# A helical minibinder against a Nudix hydrolase domain

The target is a Nudix hydrolase domain-containing protein from Mycoplasmatota, and the sequence used here may be just one domain of it. The site is built mostly from loops, with a few strand and helix residues, and mixes charged, polar and hydrophobic side chains.

Target sequence: MKESYIEYIRNMVGDKKIILNSTAIVIPDKQNRILLQRRSDNGLWGLPGGLLEMDETIAEGALREVLEETNLKIKITNFIGIFVNRNMVWRNLDKATVYAFGFVGKVVGGNLKINDEESLELRYFNKDEIPLVHSIDNQKIIEAYYENRFNLIEGVNYDGFK

The binder is a 64-residue minibinder with two helices joined by a loop.

Starting sequence: SEKKKLKKDLKNLFIDLARRLILLNIKEDKVPEDSKEGKKIEKAIDKVVKMMRVVQKALKELSQ

Computed backbone of the complex, before any changes:
């Protein structure tokens, strides 16, 4: 399949609001800094990851996006949760609602480098130096990671389960 | 050139608007969706989105 899912669906529905699924991966180092990329489309930082394609599992998509963007091979170690961005504005697209699947990934191979045109810079950040990220879902995923909260469905009250 | 300077200025403006949008999205997340405050934030979001689209159109025209 040569056509990306976003190209496929946009060719059918144009610029109407749609639902998209994405992955976003927290990749910590030994100092518990996390890897961020600076995005070419808006100049803001974000987690490695991206839109799911047709005919792949969520895990396959997460591994593929990280390899494509950073040249790193990762092992998923935790599921952080599912988070929603209702007001995603792309550089030249109408709004989309994005369901982001957040994971923790451990580096198991590869050498970190800028590997595609969507990234301007790759860098590990200390918790207290994390810049404004490009989306609310990325922010919530990072917050949950540092709060040691996992397996979350946004909108569910977990206090009653303890 | 002036065209290059204008294009750079428009790109910087778009980035500033994108930052403003994420800050509004964060603020919106902290209030009930149908509250008075929530509705004011939604109006601000709509205004920022409209401005971003105008800047995107201008950038497209300068690239021709």
């Amino acid at each position: 399949m040569k056509e990306s899912y976003i190209e496929y669906i946009r060719n059918m529905v144009g610029d109407k609001k749609i639902i998209l699924n994405s992955t976003a991966i927290v990749i910590p180092d030994k100092q518990n800094r996390i890897l961020l990329q600076r995005r070419s489309d808006n100049g803001l930082w974000g987690l490695p990851g991206g839109l799911l394609e047709m005919d792949e599992t969520i895990a396959e998509g997460a591994l593929r996006e990280v390899l494509e963007e950073t040249n790193l091979k990762i092992k998923i170690t935790n599921f952080i949760g599912i988070f929603v961005n209702r007001n995603m504005v792309w550089r030249n697209l109408d709004k989309a609602t994005v369901y982001a699947f957040g994971f923790v990934g451990k580096v198991v191979g590869g050498n970190l480098k800028i590997n595609d045109e969507e990234s301007l810079e790759l860098r590990y950040f200390n918790k207290d130096e994390i810049p404004l990220v490009h989306s609310i879902d990325n922010q919530k995923i990072i917050e949950a990671y540092y709060e040691n909260r996992f397996n979350l469905i946004e909108g569910v009250n977990y206090d009653g389960f303890k | 050139s002036e065209k290059k300077k204008l294009k750079k200025d428009l790109k910087n403006l778009f980035i500033d608007l994108a930052r403003r949008l994420i800050l509004l999205n964060i603020k919106e997340d902290k209030v009930p969706e149908d509250s008075k405050e929530g509705k004011k934030i939604e109006k601000a979001i709509d205004k920022v989105v409209k401005m971003m689209r105008v800047v995107q159109k201008a950038l497209k025209e300068l690239s021709q």

The structures and binding effects described here all come from computational prediction, and none has been measured. Each design is made from the best one so far, the current lead, and compared with it. At the outset that is the starting sequence, which cannot be placed on the target with confidence.

## The face of the first helix

Design 1 makes two edits in the first helix, L23I and D29Y, where neither original residue has a contact we can trust. Together they are predicted to be neutral, and they are not kept. The binder's Y29 lies against target K140, while I23 finds no lasting partner. An aromatic ring can rest along a lysine's aliphatic stem, but that seems to count for little here.

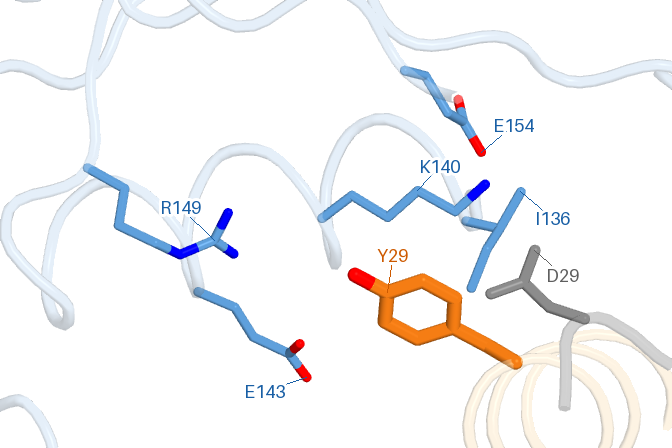
The binder's D29Y near target I136, K140 and E154, with the old side chain in gray, the new one in orange and target residues in blue. In every panel, a dashed line is a polar contact in that particular model; the text follows the consensus of the predictions, so the two can differ.

Design 2 tries L21Y, replacing a first-helix leucine of unknown contacts with a larger, partly polar ring. Predicted affinity is about the same, so the starting sequence stays. The binder's position remains uncertain, leaving no contacts to interpret.

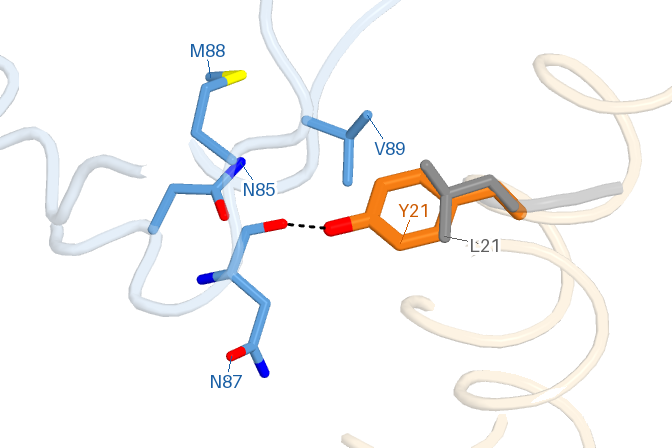
The binder's L21Y, with target N85, N87, M88 and V89.

Design 3 combines R19K, I22T and I26V, shrinking three side chains along one stripe of the helix, none with an established partner. The set is predicted to be harmless but brings no gain, and it is dropped. There is still no reliable binding mode.

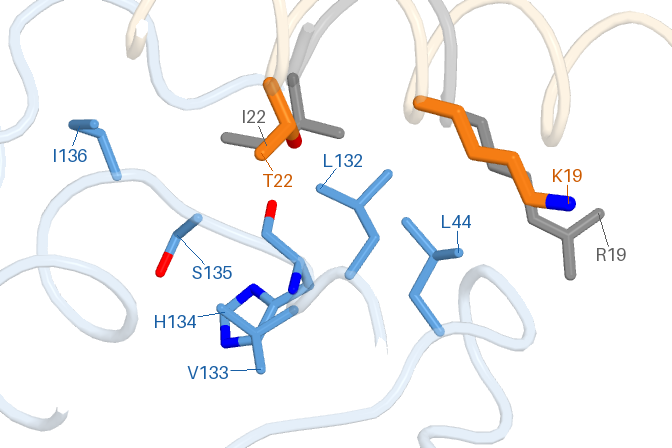
The binder's I22T and R19K beside target L44 and the stretch from L132 to I136.

Design 4 pairs L21F with D46Q, which removes a negative charge from the second helix. Again the old residues have no defined contacts. Predicted affinity hardly moves, and neither edit is retained. Like tyrosine before it, phenylalanine at binder position 21 leaves the docking unresolved.

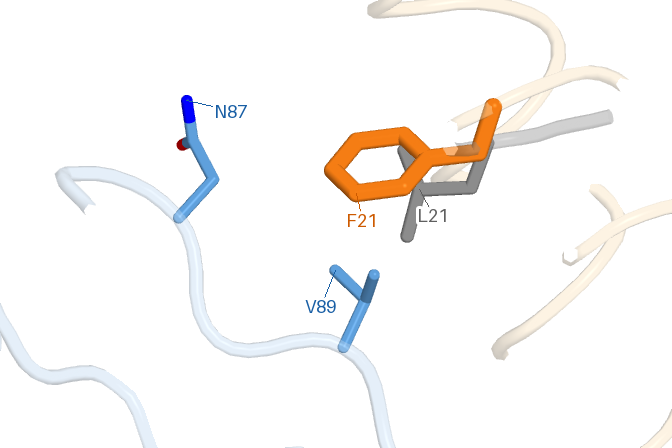
The binder's L21F near target N87 and V89.

Design 5 makes the single edit I22Q, exchanging a branched hydrophobic residue with no assignable partner for a longer amide. Predicted affinity is higher, and this becomes the current lead. The binder now has a defined position, with Q22 nestled against target L132, V133, H134 and S135 and hydrogen bonded to the backbone of V133, S135 and I136.

Glutamine both donates and accepts hydrogen bonds, so it suits a stretch of exposed main chain, and it probably anchors the helix there. The threonine in design 3 is also polar but may be too short to reach, although its companion edits blur that comparison.

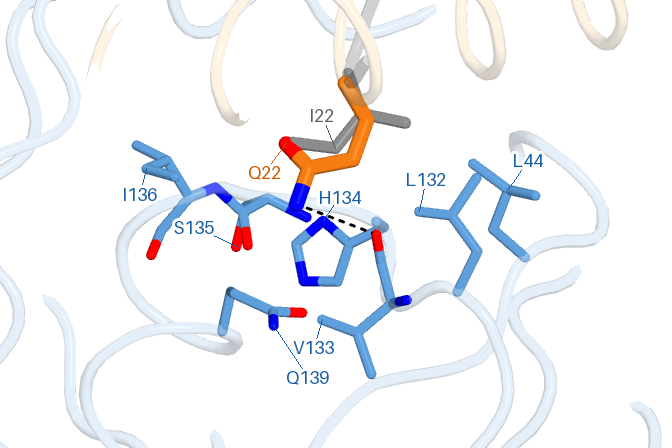
The binder's I22Q with target L132, V133, H134, S135, I136 and Q139.

## Side chains around the interface

Design 6 introduces D29K and R53Q. In the current lead, binder D29 forms a salt bridge with target K140 while lying near the like-charged E154. Binder R53, on the second helix, rests against target K95 despite their shared positive charge. The pair is predicted to be deleterious and is discarded. The binder loses its defined placement. Putting a lysine opposite target K140 is a plausible cause, but R53Q could contribute too.

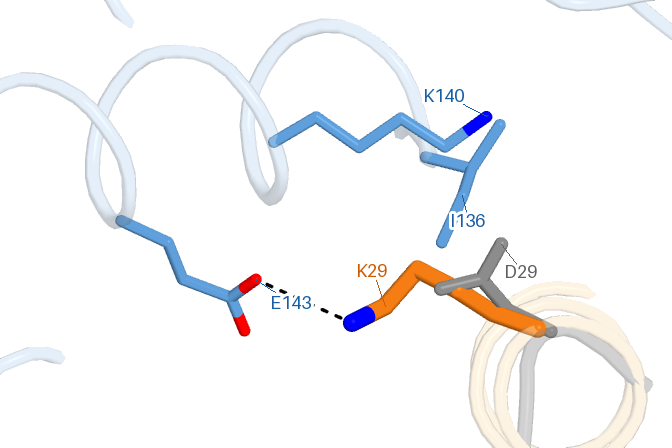
The binder's D29K near target I136, K140 and E143.

Design 7 places E33Y in the binder's loop, where the glutamate has no persistent contact with the target. The edit is predicted to be neutral and is not adopted. The tyrosine finds no partner either, which probably explains the result. Elsewhere, the close approach of like charges between binder R53 and target K95 disappears without evident benefit.

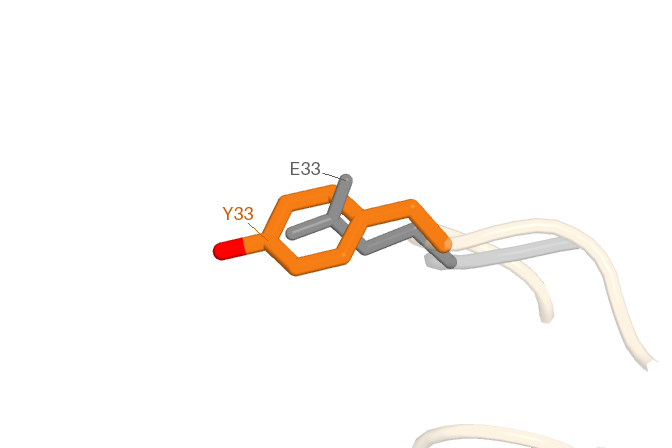
The binder's E33Y, with no target residue near enough to be drawn.

Design 8 combines L21A and L23F. Binder L21 only grazes target N87, whereas L23 sits against target L132. Predicted affinity is lower, so design 5 remains the current lead. The complex is no longer confidently modelled. Phenylalanine may be too bulky beside target L132, or alanine may remove support for the binder's own helices, and the two effects cannot be separated.

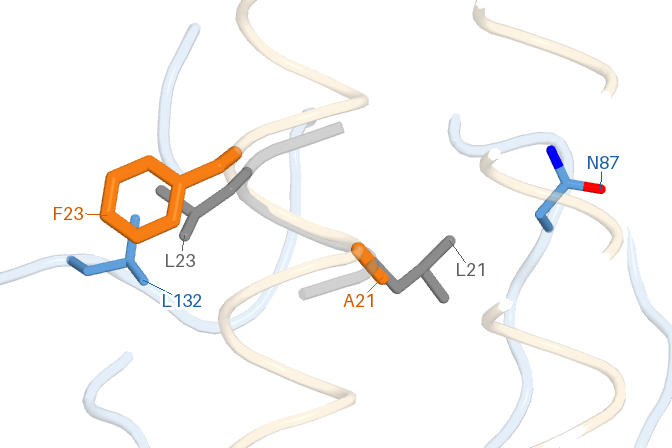
The binder's L23F and L21A, with target N87 and L132.

Design 9 carries R19M, N25L and K60H. Binder R19 leans on target L132, N25 brushes target N87 and I136, and K60 has no regular partner. The combination is predicted to be harmful and is set aside. Once more the docking becomes uncertain. The two first-helix edits are the likelier culprits because they alter residues that meet the target, but neither is tested alone.

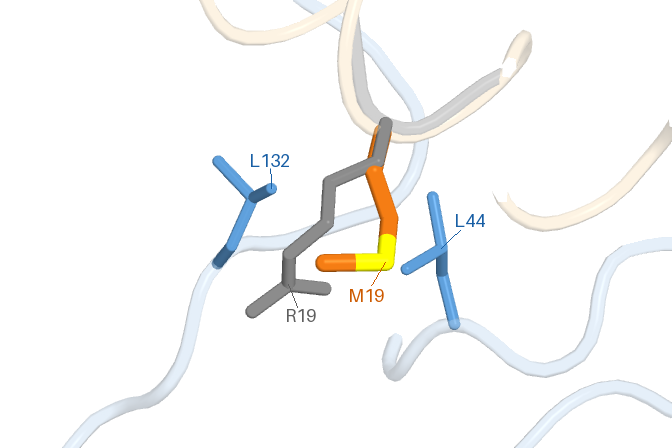
The binder's R19M beside target L44 and L132.

## The second helix and the target loop opposite

Design 10 edits the second helix with E42N, V49I and R53K. Beforehand, binder E42 has no stable contact, V49 touches target V89, and R53 lies against target K95. These edits are predicted to be beneficial, and all three pass into the current lead.

Binder I49 reaches both V89 and K95 of the target, while K53 lies on target L93 and forms a salt bridge with D94. The binder's N42 has no steady partner. Nearby, binder D46 gains a salt bridge to target K95, and binder F14 and M52 meet target L93. In exchange, M52 leaves target V89, and binder Q56 gives up its packing against target R91 and its hydrogen bond to the W90 backbone. Better charge pairing and fuller hydrophobic contact probably both help, though no single edit can take the credit.

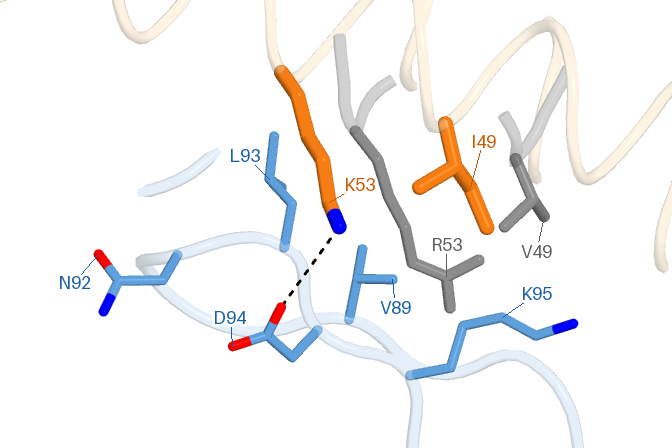
The binder's R53K and V49I, with target V89, N92, L93, D94 and K95.

Design 11 puts glutamate at two positions, through D29E and Q56E. Binder D29 touches target I136 and pairs with K140, still close to E154. Binder Q56 now hydrogen bonds to the backbone of target R91 and rests on L93. Predicted affinity is far lower, and both edits are rejected.

Binder E29 keeps the salt bridge, but E56 loses the glutamine's contacts and only skims target N92. Other contacts go as well: binder I26 with target I136, I45 with target N87, and D46 with target K95. This points toward position 56, where a carboxylate cannot donate a hydrogen bond to a backbone carbonyl. The longer side chain at 29 might also shift the binder.

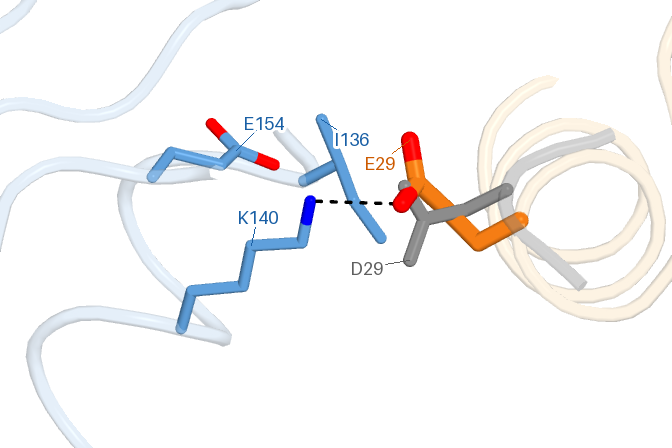
The binder's D29E beside target I136, K140 and E154.

Design 12 joins E33L with Q56K. In the current lead, binder E33 forms a salt bridge with target R86, and Q56 meets the target's R91 backbone and L93. The pair is predicted to be helpful and is carried forward. Binder L33 lies against target R86, K56 preserves the glutamine's contacts, and binder N42 gains a hydrogen bond to target N87.

Lysine, like glutamine and unlike glutamate, is a hydrogen bond donor, which fits the idea that position 56 needs one. Which edit supplies the gain remains open.

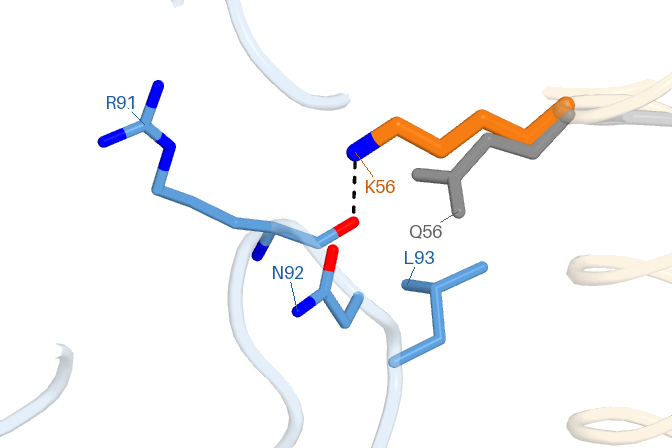
The binder's Q56K with target R91, N92 and L93.

## The binder's connecting loop

Design 13 makes the edit D34G at a loop residue with no consistent target contact. Predicted affinity is essentially unchanged, and the aspartate stays. Glycine makes no contact either, suggesting that neither the lost charge nor the added flexibility matters much here.

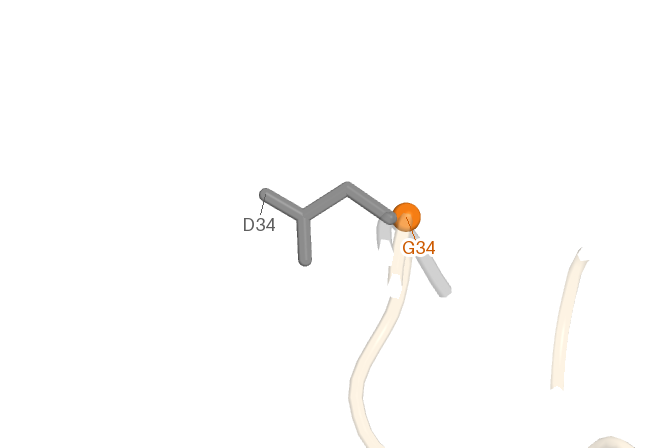
The binder's D34G, with no target residue close enough to show.

Design 14 tries L33Y, replacing the leucine that rests on target R86. The swap is predicted to be neutral, so design 12 remains the current lead. Tyrosine lies against the same arginine, and its extra size and hydroxyl apparently add nothing to what leucine offers.

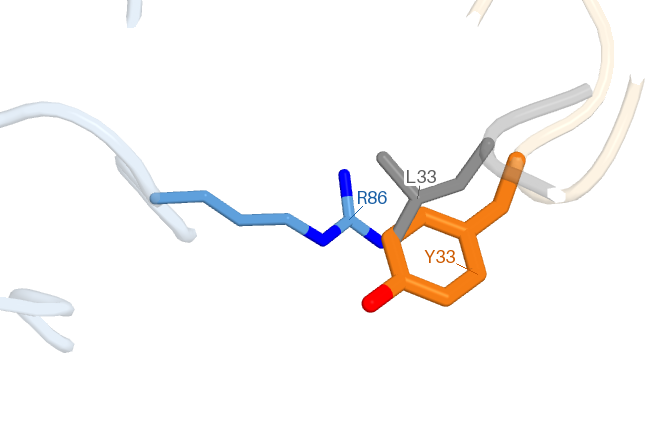
The binder's L33Y next to target R86.

## The first helix and the target's strands

Design 15 brings K4E and I15T into the first helix. Binder K4 has no sustained contact, and I15 sits against target G43. Predicted affinity is higher, and this design becomes the current lead. Binder T15 keeps the G43 contact and adds a hydrogen bond to the backbone of target N42. Binder E4 has no partner, and D29 no longer touches target I136.

Threonine retains isoleucine's branching while offering a hydroxyl, which suits the accessible backbone around a glycine. That is the likelier source of the gain, though K4E could act through overall charge or helix stability.

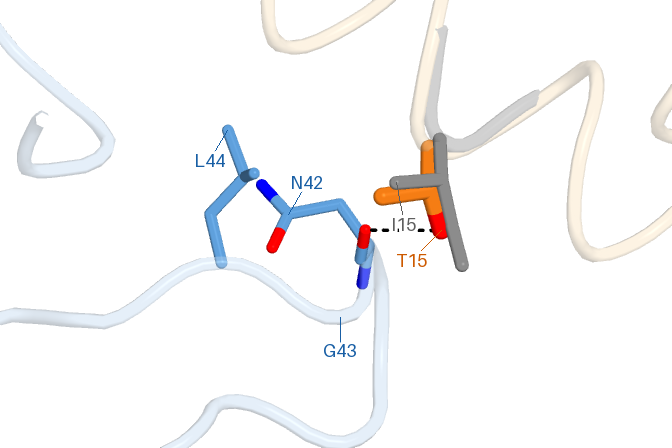
The binder's I15T beside target N42, G43 and L44.

Design 16 combines L21Y with I45M. Binder L21 makes only glancing contact with target N87 and V89, while I45, on the second helix, rests on N87. The edits are predicted to be neutral overall and are not taken up.

Binder Y21 now lies against target N87 and V89 and hydrogen bonds to the N87 backbone, and M45 maintains the contact with N87. Binder N25 gains a hydrogen bond to target N85 and packing against N87 and I136. However, binder Q22 loses a hydrogen bond to target Q139, I26 leaves target I136, and K56 leaves target L93. The gains and losses may simply cancel.

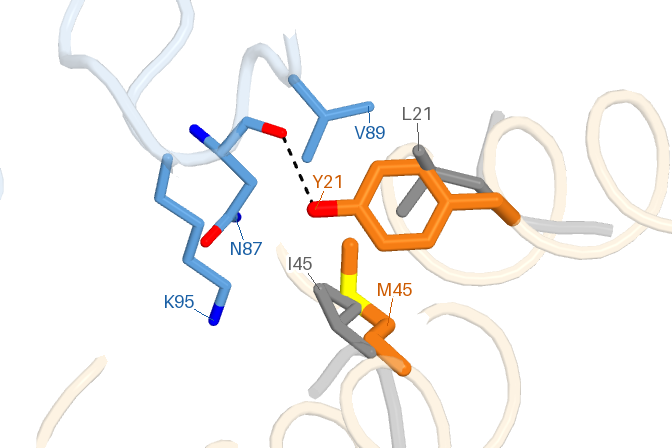
The binder's L21Y and I45M, with target N87, V89 and K95.

## The interface as a whole

The best design overall is design 15, which carries K4E, I15T, I22Q, E33L, E42N, V49I, R53K and Q56K. Its predicted affinity is far higher than that of the starting sequence, and its interface is modelled with confidence.

Final sequence: SEKEKLKKDLKNLFTDLARRLQLLNIKEDKVPLDSKEGKKINKAIDKVIKMMKVVKKALKELSQ

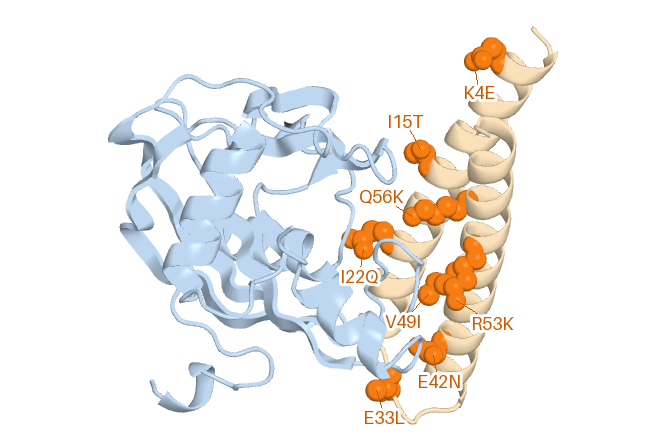
The whole final complex, with the target in pale blue, the binder in pale orange and the side chains that differ from the start as orange spheres.

The predictions favor a binder that hydrogen bonds to this target's exposed backbone. The clearest case is glutamine at binder position 22, facing target V133 to I136, the only edit predicted to help when made alone. With less certainty, they favor a small hydroxyl side chain at 15 for the backbone of target N42, and a long donor such as lysine or glutamine at 56 for that of target R91.

Around these anchors, the favored design covers hydrophobic patches: binder F14 on target L93, A18 and R19 on target L44, R19 and L23 on target L132, I26 on target I136, and I49 on target V89. Binder D29, D46 and K53 complement the charges of target K140, K95 and D94, respectively, while binder N25, E28 and N42 hydrogen bond to target N87. Either leucine or tyrosine serves at binder position 33.

The predictions disfavor the combinations that put an acid at binder position 56, reverse the charge at 29, shrink 21 while enlarging 23, or make 19 and 25 hydrophobic, though each warning rests on edits made together. An aromatic ring at 21 brings no predicted gain in any design that carries one, even when it adds contacts.